User: The target is the HTH-type transcriptional regulator MtrR from Roseobacteraceae: MMETSDPDRVKQEAILGAAMAVLCQYGYRRTSMEDIAQAAGMSRPALYQHFRNKENIARCMVQVYFDQAVQAVTQALAGQGTVPDLLRAGYAAKTGPMIRDMLDSPHGAELLDLKDSQARDLVEDGAARITAVFADWLTREVAAGRVTLDAPPDETATLLLRALDGIKRPPYARFVAERDRLAALLGRGLQALL

The starting design is an 88-residue minibinder: MKSKIYEGENELTLSFIEEPSPDITIEYHIVFFKNFAVVVTYTKDPNGETSSLEFFKSFEDVKEKYKDKVEPGVFEEVLKKLDELFNR

In silico complex, binder last:
């Protein structure tokens, strides 16, 4: 007998997806709970049964993003490949499927600024979790003799992720090209010499 | 695996599972609201579960991406049910 995930969990996550699209389109500051409900095709009372307010939605969005990113980065960095290939995969996994909408939508950049808002604690926690995954990867690669570091793995991971953040800007196609180029450059720099 | 359709008050969900290998299960849940769809995907492997969300503005776009993962005729059934839910 096949068992699937709880329908209420699925519905709540789908409503988050709708909210993210609306916020990217119209901007976080200008979008009301009524606008989100209207976009989802649901009544305001029905929306409030799932989310107390717009801040609660924003916090859930950040939590979902980082939970997804942690899992995806962990899987990508556990794969097979050269150091530059694994770094590229980790970078791609970290940015997640929502980055296109955030970079190419009229107001999506407002979602990138949630780190300076009512979700700051979740952004800081999520960033620390991602850094830990990259640091663990670097530790494994050093132990295997494939990476040489002149600083602790966690400090190196922080630098790698700050570099990625530095190129995250529209348009999406340019970001992807720069992300892949950055991963190749930094990955070759990390490789141990033959 | 067979797909299932769940009817809610303001949405309709098409759910199905793909097993690309013995160790990997992917659950797809296409949630259709009045004017758009959201795909909630859970990928389960020995290392844990990964989830993702993808927004679609049109029925045709989501159908085109997922039609080959379900039984023939399922998206036509979904469309009929969506018309019943939102138009009468």
């Amino acid at each position: 007998m096949m068992e699937t995930s709880d329908p209420d969990r699925v519905k709540q996550e789908a409503i988050l997806g709708a909210a993210m699209a609306v916020l990217c389109q119209y901007g976080y500051r200008r979008t009301s709970m009524e606008d989100i409900a209207q976009a989802a095709g649901m009544s305001r009372p029905a929306l409030y049964q799932h989310f107390r307010n717009k801040e609660n939605i924003a916090r859930c969005m950040v939590q979902v993003y980082f939970d997804q990113a942690v899992q995806a980065v962990t899987q990508a960095l556990a794969g097979q490949g050269t150091v530059p290939d694994l770094l590229r995969a980790g970078y791609a996994a970290k940015t997640g499927p929502m980055i296109r909408d955030m970079l190419d939508s009229p107001h999506g950049a407002e979602l990138l600024d949630l780190k300076d808002s009512q979700a700051r604690d979740l952004v800081e926690d999520g960033a620390a979790r991602i850094t830990a995954v990259f640091a663990d990867w670097l530790t494994r690669e050093v132990a295997a003799g494939r990476v040489t570091l002149d600083a602790p793995p966690d400090e190196t991971a922080t630098l790698l992720l700050r570099a990625l953040d530095g190129i995250k800007r529209p348009p999406y196609a340019r970001f992807v090209a720069e992300r892949d180029r950055l991963a190749a450059l930094l990955g070759r720099g990390l490789q141990a010499l033959l | 695996m067979k797909s299932k359709i769940y009817e809610g008050e303001n949405e309709l969900t098409l759910s199905f599972i793909e097993e690309p290998s013995p160790d990997i299960t992917i659950e797809y849940h296409i949630v259709f609201f009045k004017n758009f769809a959201v795909v909630v995907t859970y990928t389960k492997d020995p290392n844990g579960e990964t989830s993702s969300l993808e927004f679609f503005k049109s029925f045709e776009d989501v159908k085109e991406k997922y039609k080959d993962k379900v039984e023939p005729g399922v998206f036509e059934e979904v469309l009929k049910k969506l018309d019943e839910l939102f138009n009468r």

Where does it sit on the target?

Model: Its strands and loops lie against a mostly helical surface. Binder V31, V38 and V40 cover target A14, binder F33 and F36 reach toward target A40, and binder E11 and E49 form salt bridges with target K11 and R9, respectively. All structures and binding effects here are computed, not measured in a laboratory.

User: What does Y42->F do in the first round?

Model: It is predicted to be harmless but no better, so the start remains the parent, the best design so far. On binder strand 4, either ring lies against target S5, R9, V10 and E13. Removing the hydroxyl costs a hydrogen bond to target E13, which may be dispensable or offset by new packing from binder E54 and F55.

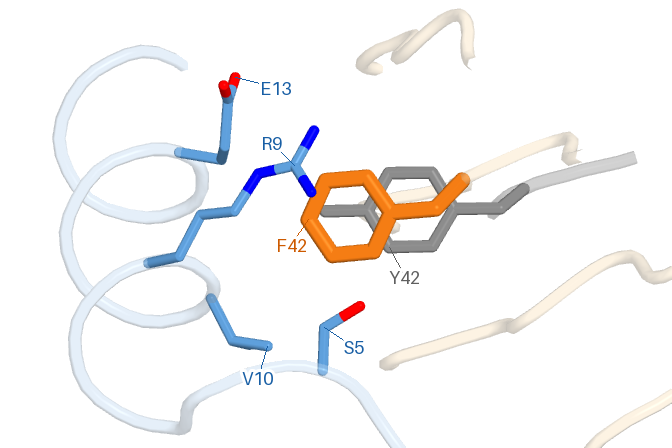
Y42->F beside target S5, R9, V10 and E13, with the old side chain gray, the new one orange and target residues blue. Each close-up shows one of several predicted models, with close polar atoms joined by dashes; the text follows the consensus of the predictions, so the two can differ.

User: What about E11->Q + E27->D + K34->N + S52->V?

Model: Predicted affinity decreases sharply, and the variant cannot be placed reliably. In the parent, binder E11 pairs with target K11 and binder E27 hydrogen-bonds to target S5, while the other two hardly make contact. Neutralizing the first and shortening the second could undo those links, but no single substitution can be blamed.

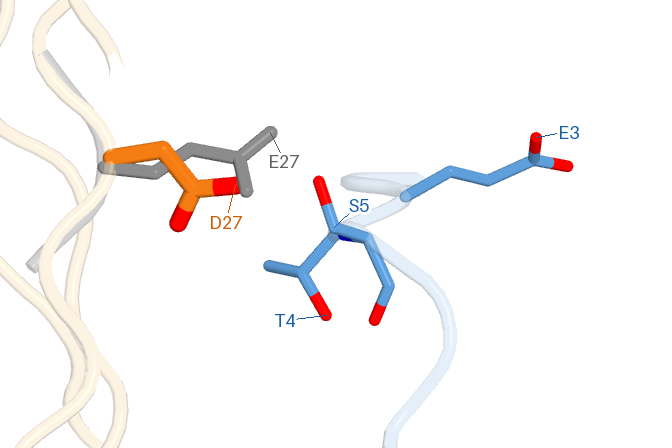
E27->D laid onto the parent's pose, near target E3, T4 and S5.

User: And H29->R alone?

Model: This is predicted to be very harmful. Binder H29, on strand 3, rests against target T4 and V10, and with arginine no dependable pose emerges. A compact ring probably fits where a long, charged side chain does not.

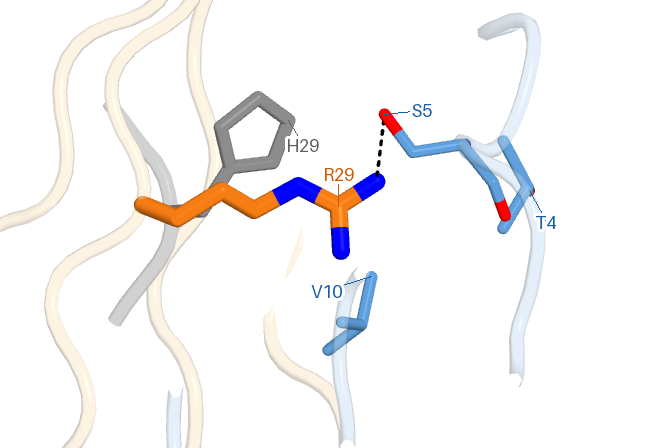
H29->R with target T4, S5 and V10.

User: How does N10->W + E11->D + V38->R + S51->L fare?

Model: The modelled interface deteriorates severely, leaving the binder's position uncertain. Binder V38, on strand 4, normally covers the small target residues A14 and G17, where arginine would plausibly be crowded. The other substitutions alter residues touching target M42, K11 and Q68, so the cause may be shared.

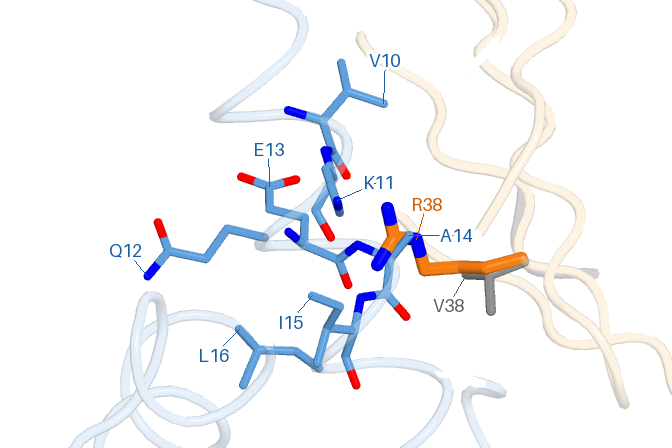
V38->R laid onto the parent's pose, beside target V10 through L16.

User: What happens with G8->A + V38->D + D45->Y + S51->K?

Model: Predicted affinity decreases. Binder D38 still covers target A14 and G17 and adds a hydrogen bond to the target A18 backbone. Binder K51 trades a backbone hydrogen bond with target Q68 for a salt bridge to target E13, binder Y45 hydrogen-bonds to target Q75, and position 8 makes no steady contact. The cost of burying a charge at position 38 may outweigh these additions.

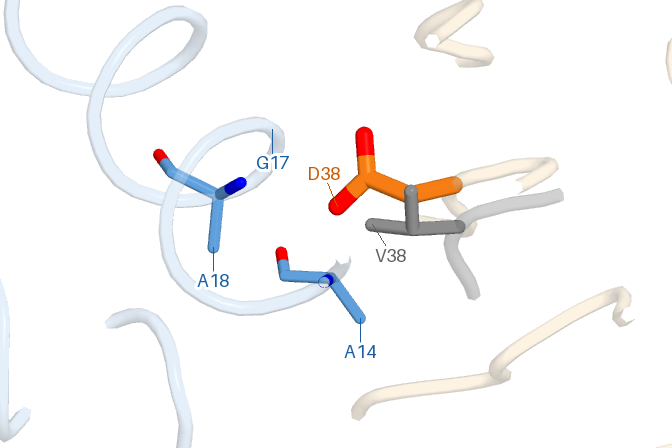
V38->D with target A14, G17 and A18.

User: And F36->E + S51->N?

Model: The pair is predicted to be harmful. Binder F36, in a loop, lies on target A18, A39 and A40, which glutamate only grazes. Binder N51 hydrogen-bonds to target E13, replacing the backbone bond to target Q68. Uncovering the nonpolar alanines is a likely cost, though the two effects are not separated.

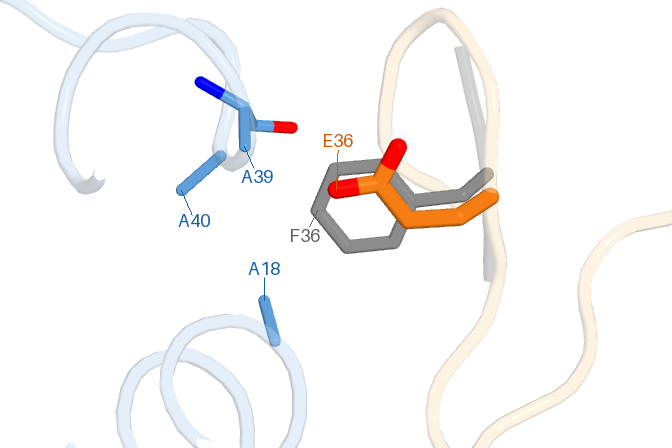
F36->E with target A18, A39 and A40.

User: What of F33->Y + F36->E + S51->N + L53->Y?

Model: Predicted affinity decreases steeply, with no trustworthy pose. Beyond the previous pair, this puts hydroxyl-bearing rings at binder position 33, which touches target A14, I15 and A40 in the parent, and position 53, which touches target E13. One or both tyrosines probably add to the damage.

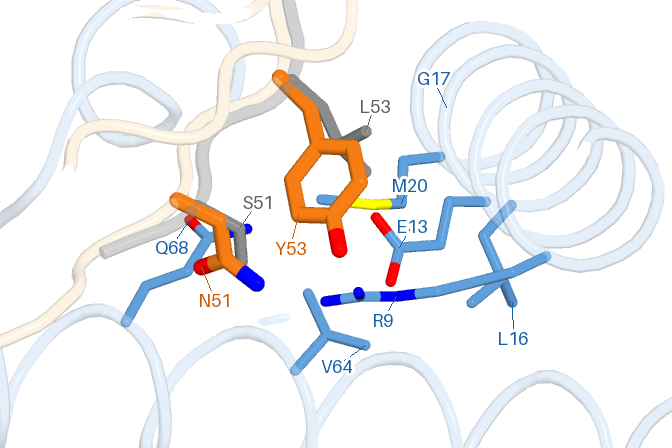
L53->Y + S51->N laid onto the parent's pose, near target E13, G17, M20, V64 and Q68.

User: How about M1->Y + S52->G?

Model: The modelled interface holds about level, and the parent stays. Binder position 1 has no lasting contact with either side chain, and position 52 only brushes target Q68 before and after. Its neighbors on strand 5 gain some packing, without a net benefit.

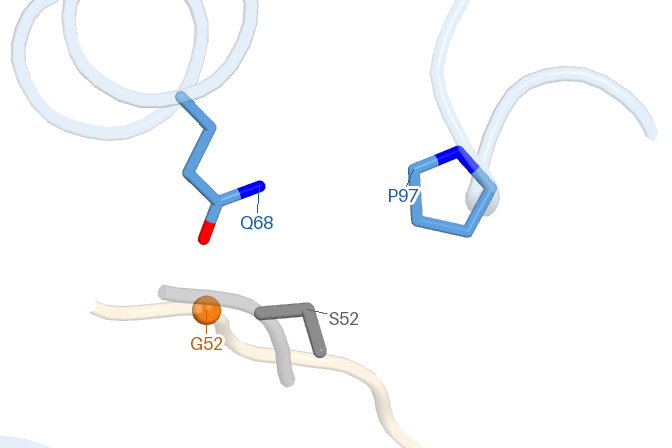
S52->G with target Q68 and P97.

User: What does L53->F do?

Model: The modelled interface improves, and this variant becomes the parent. On binder strand 5, leucine touches only target E13, whereas phenylalanine reaches target L16, G17, M20, V64 and M98. The larger nonpolar ring appears to fill a hydrophobic hollow over the glycine. Nearby, binder T50 and S51 gain hydrogen bonds to target Q71 and E13, respectively.

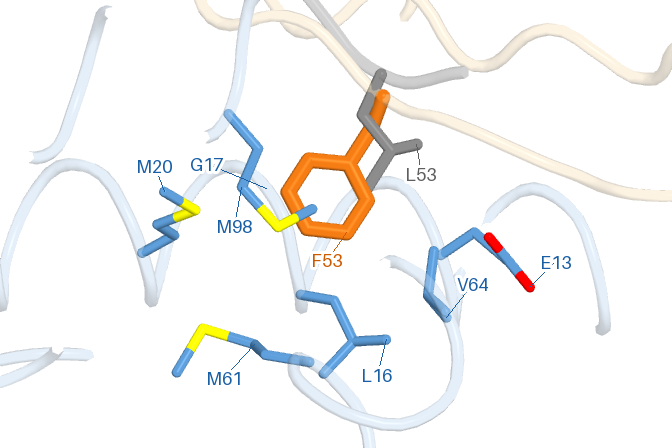
L53->F among target E13, L16, G17, M20, V64 and M98.

User: And S51->E on that parent?

Model: Predicted affinity decreases greatly. Binder S51 hydrogen-bonds to target E13, while glutamate brings a negative charge up against that same carboxylate. It does form a salt bridge with target R9, but the repulsion seems to dominate.

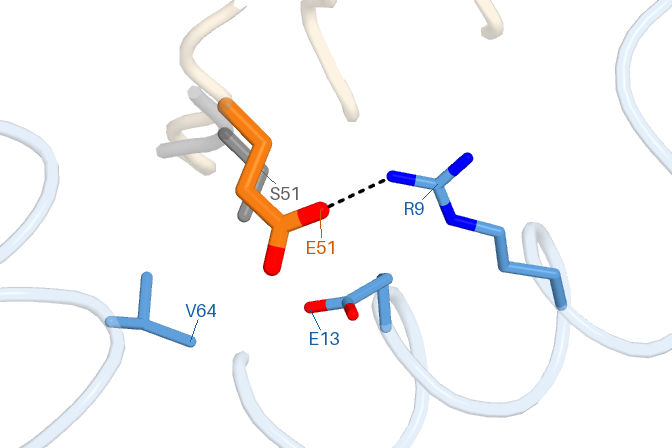
S51->E with target R9, E13 and V64.

User: What comes of T13->L + I17->N + F36->R + D45->Y?

Model: The set is predicted to be helpful, and all four carry forward. Binder L13, on strand 2, settles against target P7 and V10, where threonine makes little contact. Binder R36 exchanges packing on target A18 and A39 for a hydrogen bond to the A39 backbone and contact with A40. Binder Y45 lies on target Q75, replacing aspartate's bond to Q71, and binder position 17 still touches target M2. Both added nonpolar contact and the backbone bond may contribute, but the credit cannot be divided.

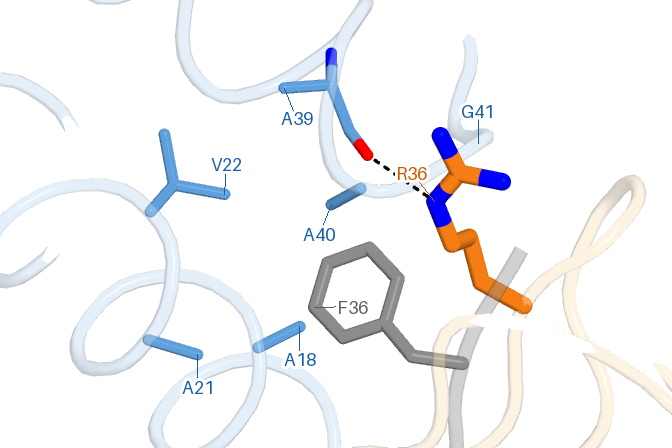
F36->R with target A18, A39 and A40.

User: How does a round with S15->W + V38->I go?

Model: The modelled interface deteriorates badly, and no reliable placement is found. Binder V38 sits against target A14 and A18 in the parent, where even one extra carbon may be too much. Alternatively, bulky tryptophan may disrupt position 15, whose serine only skims target M2.

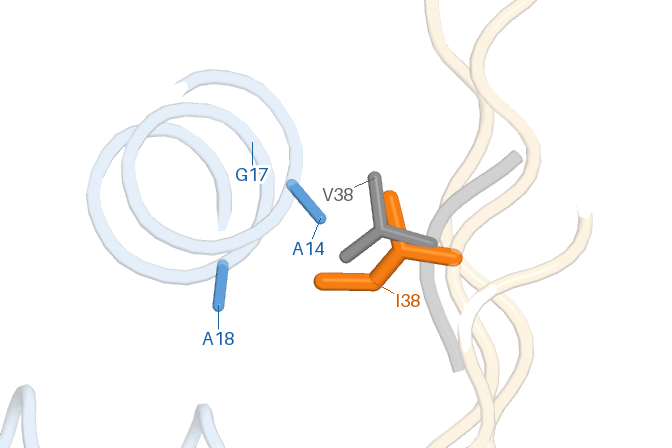
V38->I with target A14, G17 and A18.

User: And L13->F + S15->E?

Model: Here predicted affinity decreases. Binder F13 keeps contact with target V10 but loses P7, while binder E15 gains contact with target T4. Hydrogen bonds from binder Y6 to target T4 and binder Y42 to target E13 disappear, suggesting that the larger side chains disturb how the sheet sits.

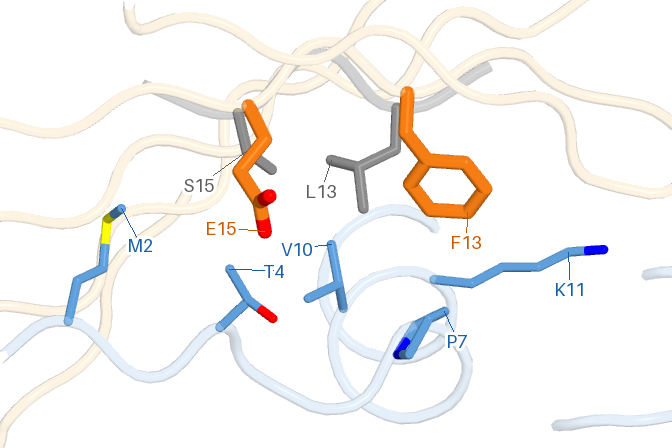
L13->F + S15->E with target M2, T4, P7 and V10.

User: What about F33->M?

Model: It is predicted to be strongly harmful. The binder's loop phenylalanine touches target A14, I15, G41 and M42, whereas methionine lies on target A18 and A40. Contacts near the target's N-terminus also vanish. Hydrophobicity alone seems insufficient, and the flat, rigid ring probably helps seat the loop.

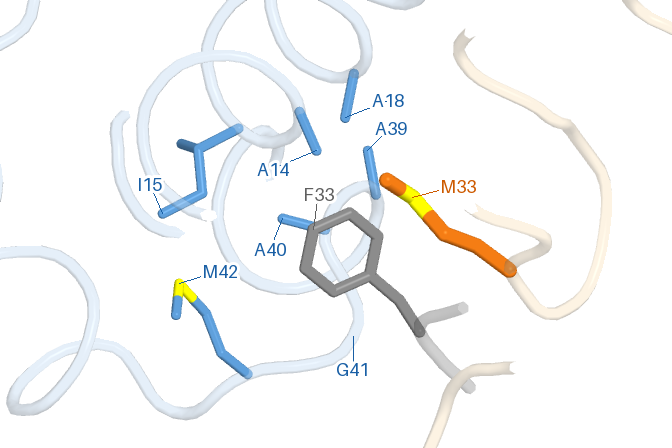
F33->M among target A14, I15, A18, A40, G41 and M42.

User: What is the effect of S3->M + V31->L?

Model: The modelled interface deteriorates. Binder position 3 loses its faint contact with target M2. On strand 3, binder L31 keeps target A14 and adds K11, but binder F33 loses its own contact with target A14. The longer leucine may be nudging that ring aside.

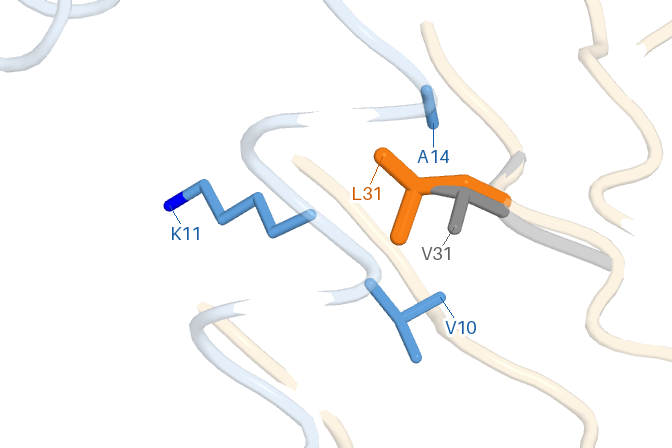
V31->L with target V10, K11 and A14.

User: And R36->E + F53->Y?

Model: Predicted affinity decreases by a wide margin. Binder E36 still touches target A40 but cannot donate arginine's hydrogen bond to the A39 backbone. Binder Y53 keeps target G17 while losing M20 and M98, perhaps because its hydroxyl is unwelcome in that nonpolar hollow. Either substitution could account for much of the drop.

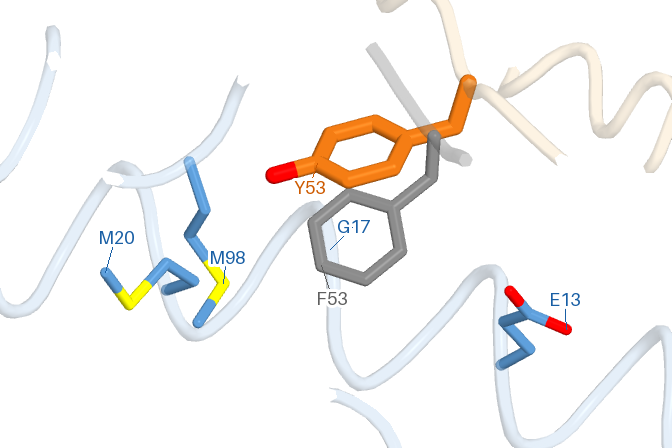
F53->Y with target E13, G17, M20 and M98.

User: How does Y6->K + R36->L fare?

Model: Predicted affinity increases, making this the parent. Binder L36 gives up the bond to target A39 and lies on target A18 and A21, a natural match for a nonpolar side chain. Binder K6, on strand 1, drops tyrosine's contacts with target T4 and P7. The pose also shifts: binder N10 gains a hydrogen bond to the target G41 backbone, and binder L13 leaves target P7 and V10. The benefit may come from this reseating as a whole.

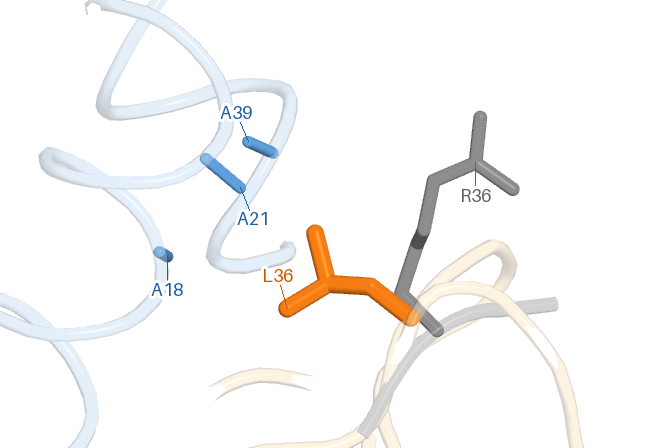
R36->L with target A18, A21 and A39, the old binder laid onto the new pose.

User: Which design is best overall?

Model: The one carrying Y6->K + T13->L + I17->N + F36->L + D45->Y + L53->F. Its interface is confidently modelled and ranks far above that of the start.

Its sequence is: MKSKIKEGENELLLSFNEEPSPDITIEYHIVFFKNLAVVVTYTKYPNGETSSFEFFKSFEDVKEKYKDKVEPGVFEEVLKKLDELFNR

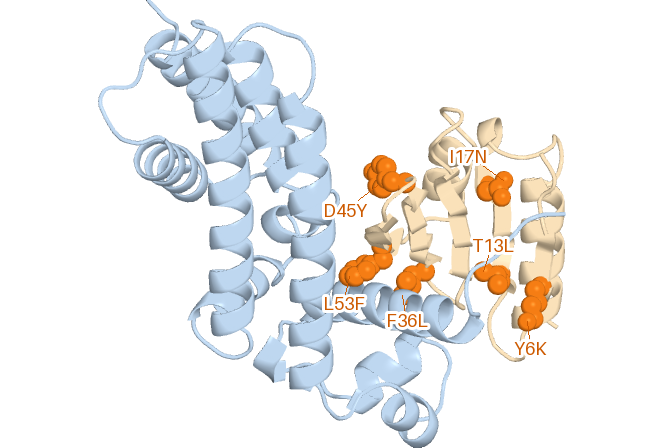
The final complex, with the target pale blue, the binder pale orange and side chains that differ from the start as orange spheres.

User: What does this target want from a binder?

Model: The predictions favor close nonpolar cover of the target helix bearing A14, G17, A18 and A21. The clearest evidence is for phenylalanine at binder positions 53, beside target L16, M20 and V64, and 33, beside target A14 and A40. Valines at binder positions 31, 38 and 40 lie between them. Variants with larger or charged residues at 31 or 38 fare worse, though always alongside other substitutions. At binder position 36, leucine and arginine both appear in improved designs, and glutamate only in poorer ones.

Around that core, the favored design keeps binder H29 on target V10, binder S51 hydrogen-bonded to target E13, and binder E11, E27 and E49 paired with target K11, S5 and R9. Binder position 42 accepts either tyrosine or phenylalanine in the starting design. The predictions argue most directly against arginine at 29, methionine at 33 and glutamate at 51, and more tentatively against tyrosine at 53.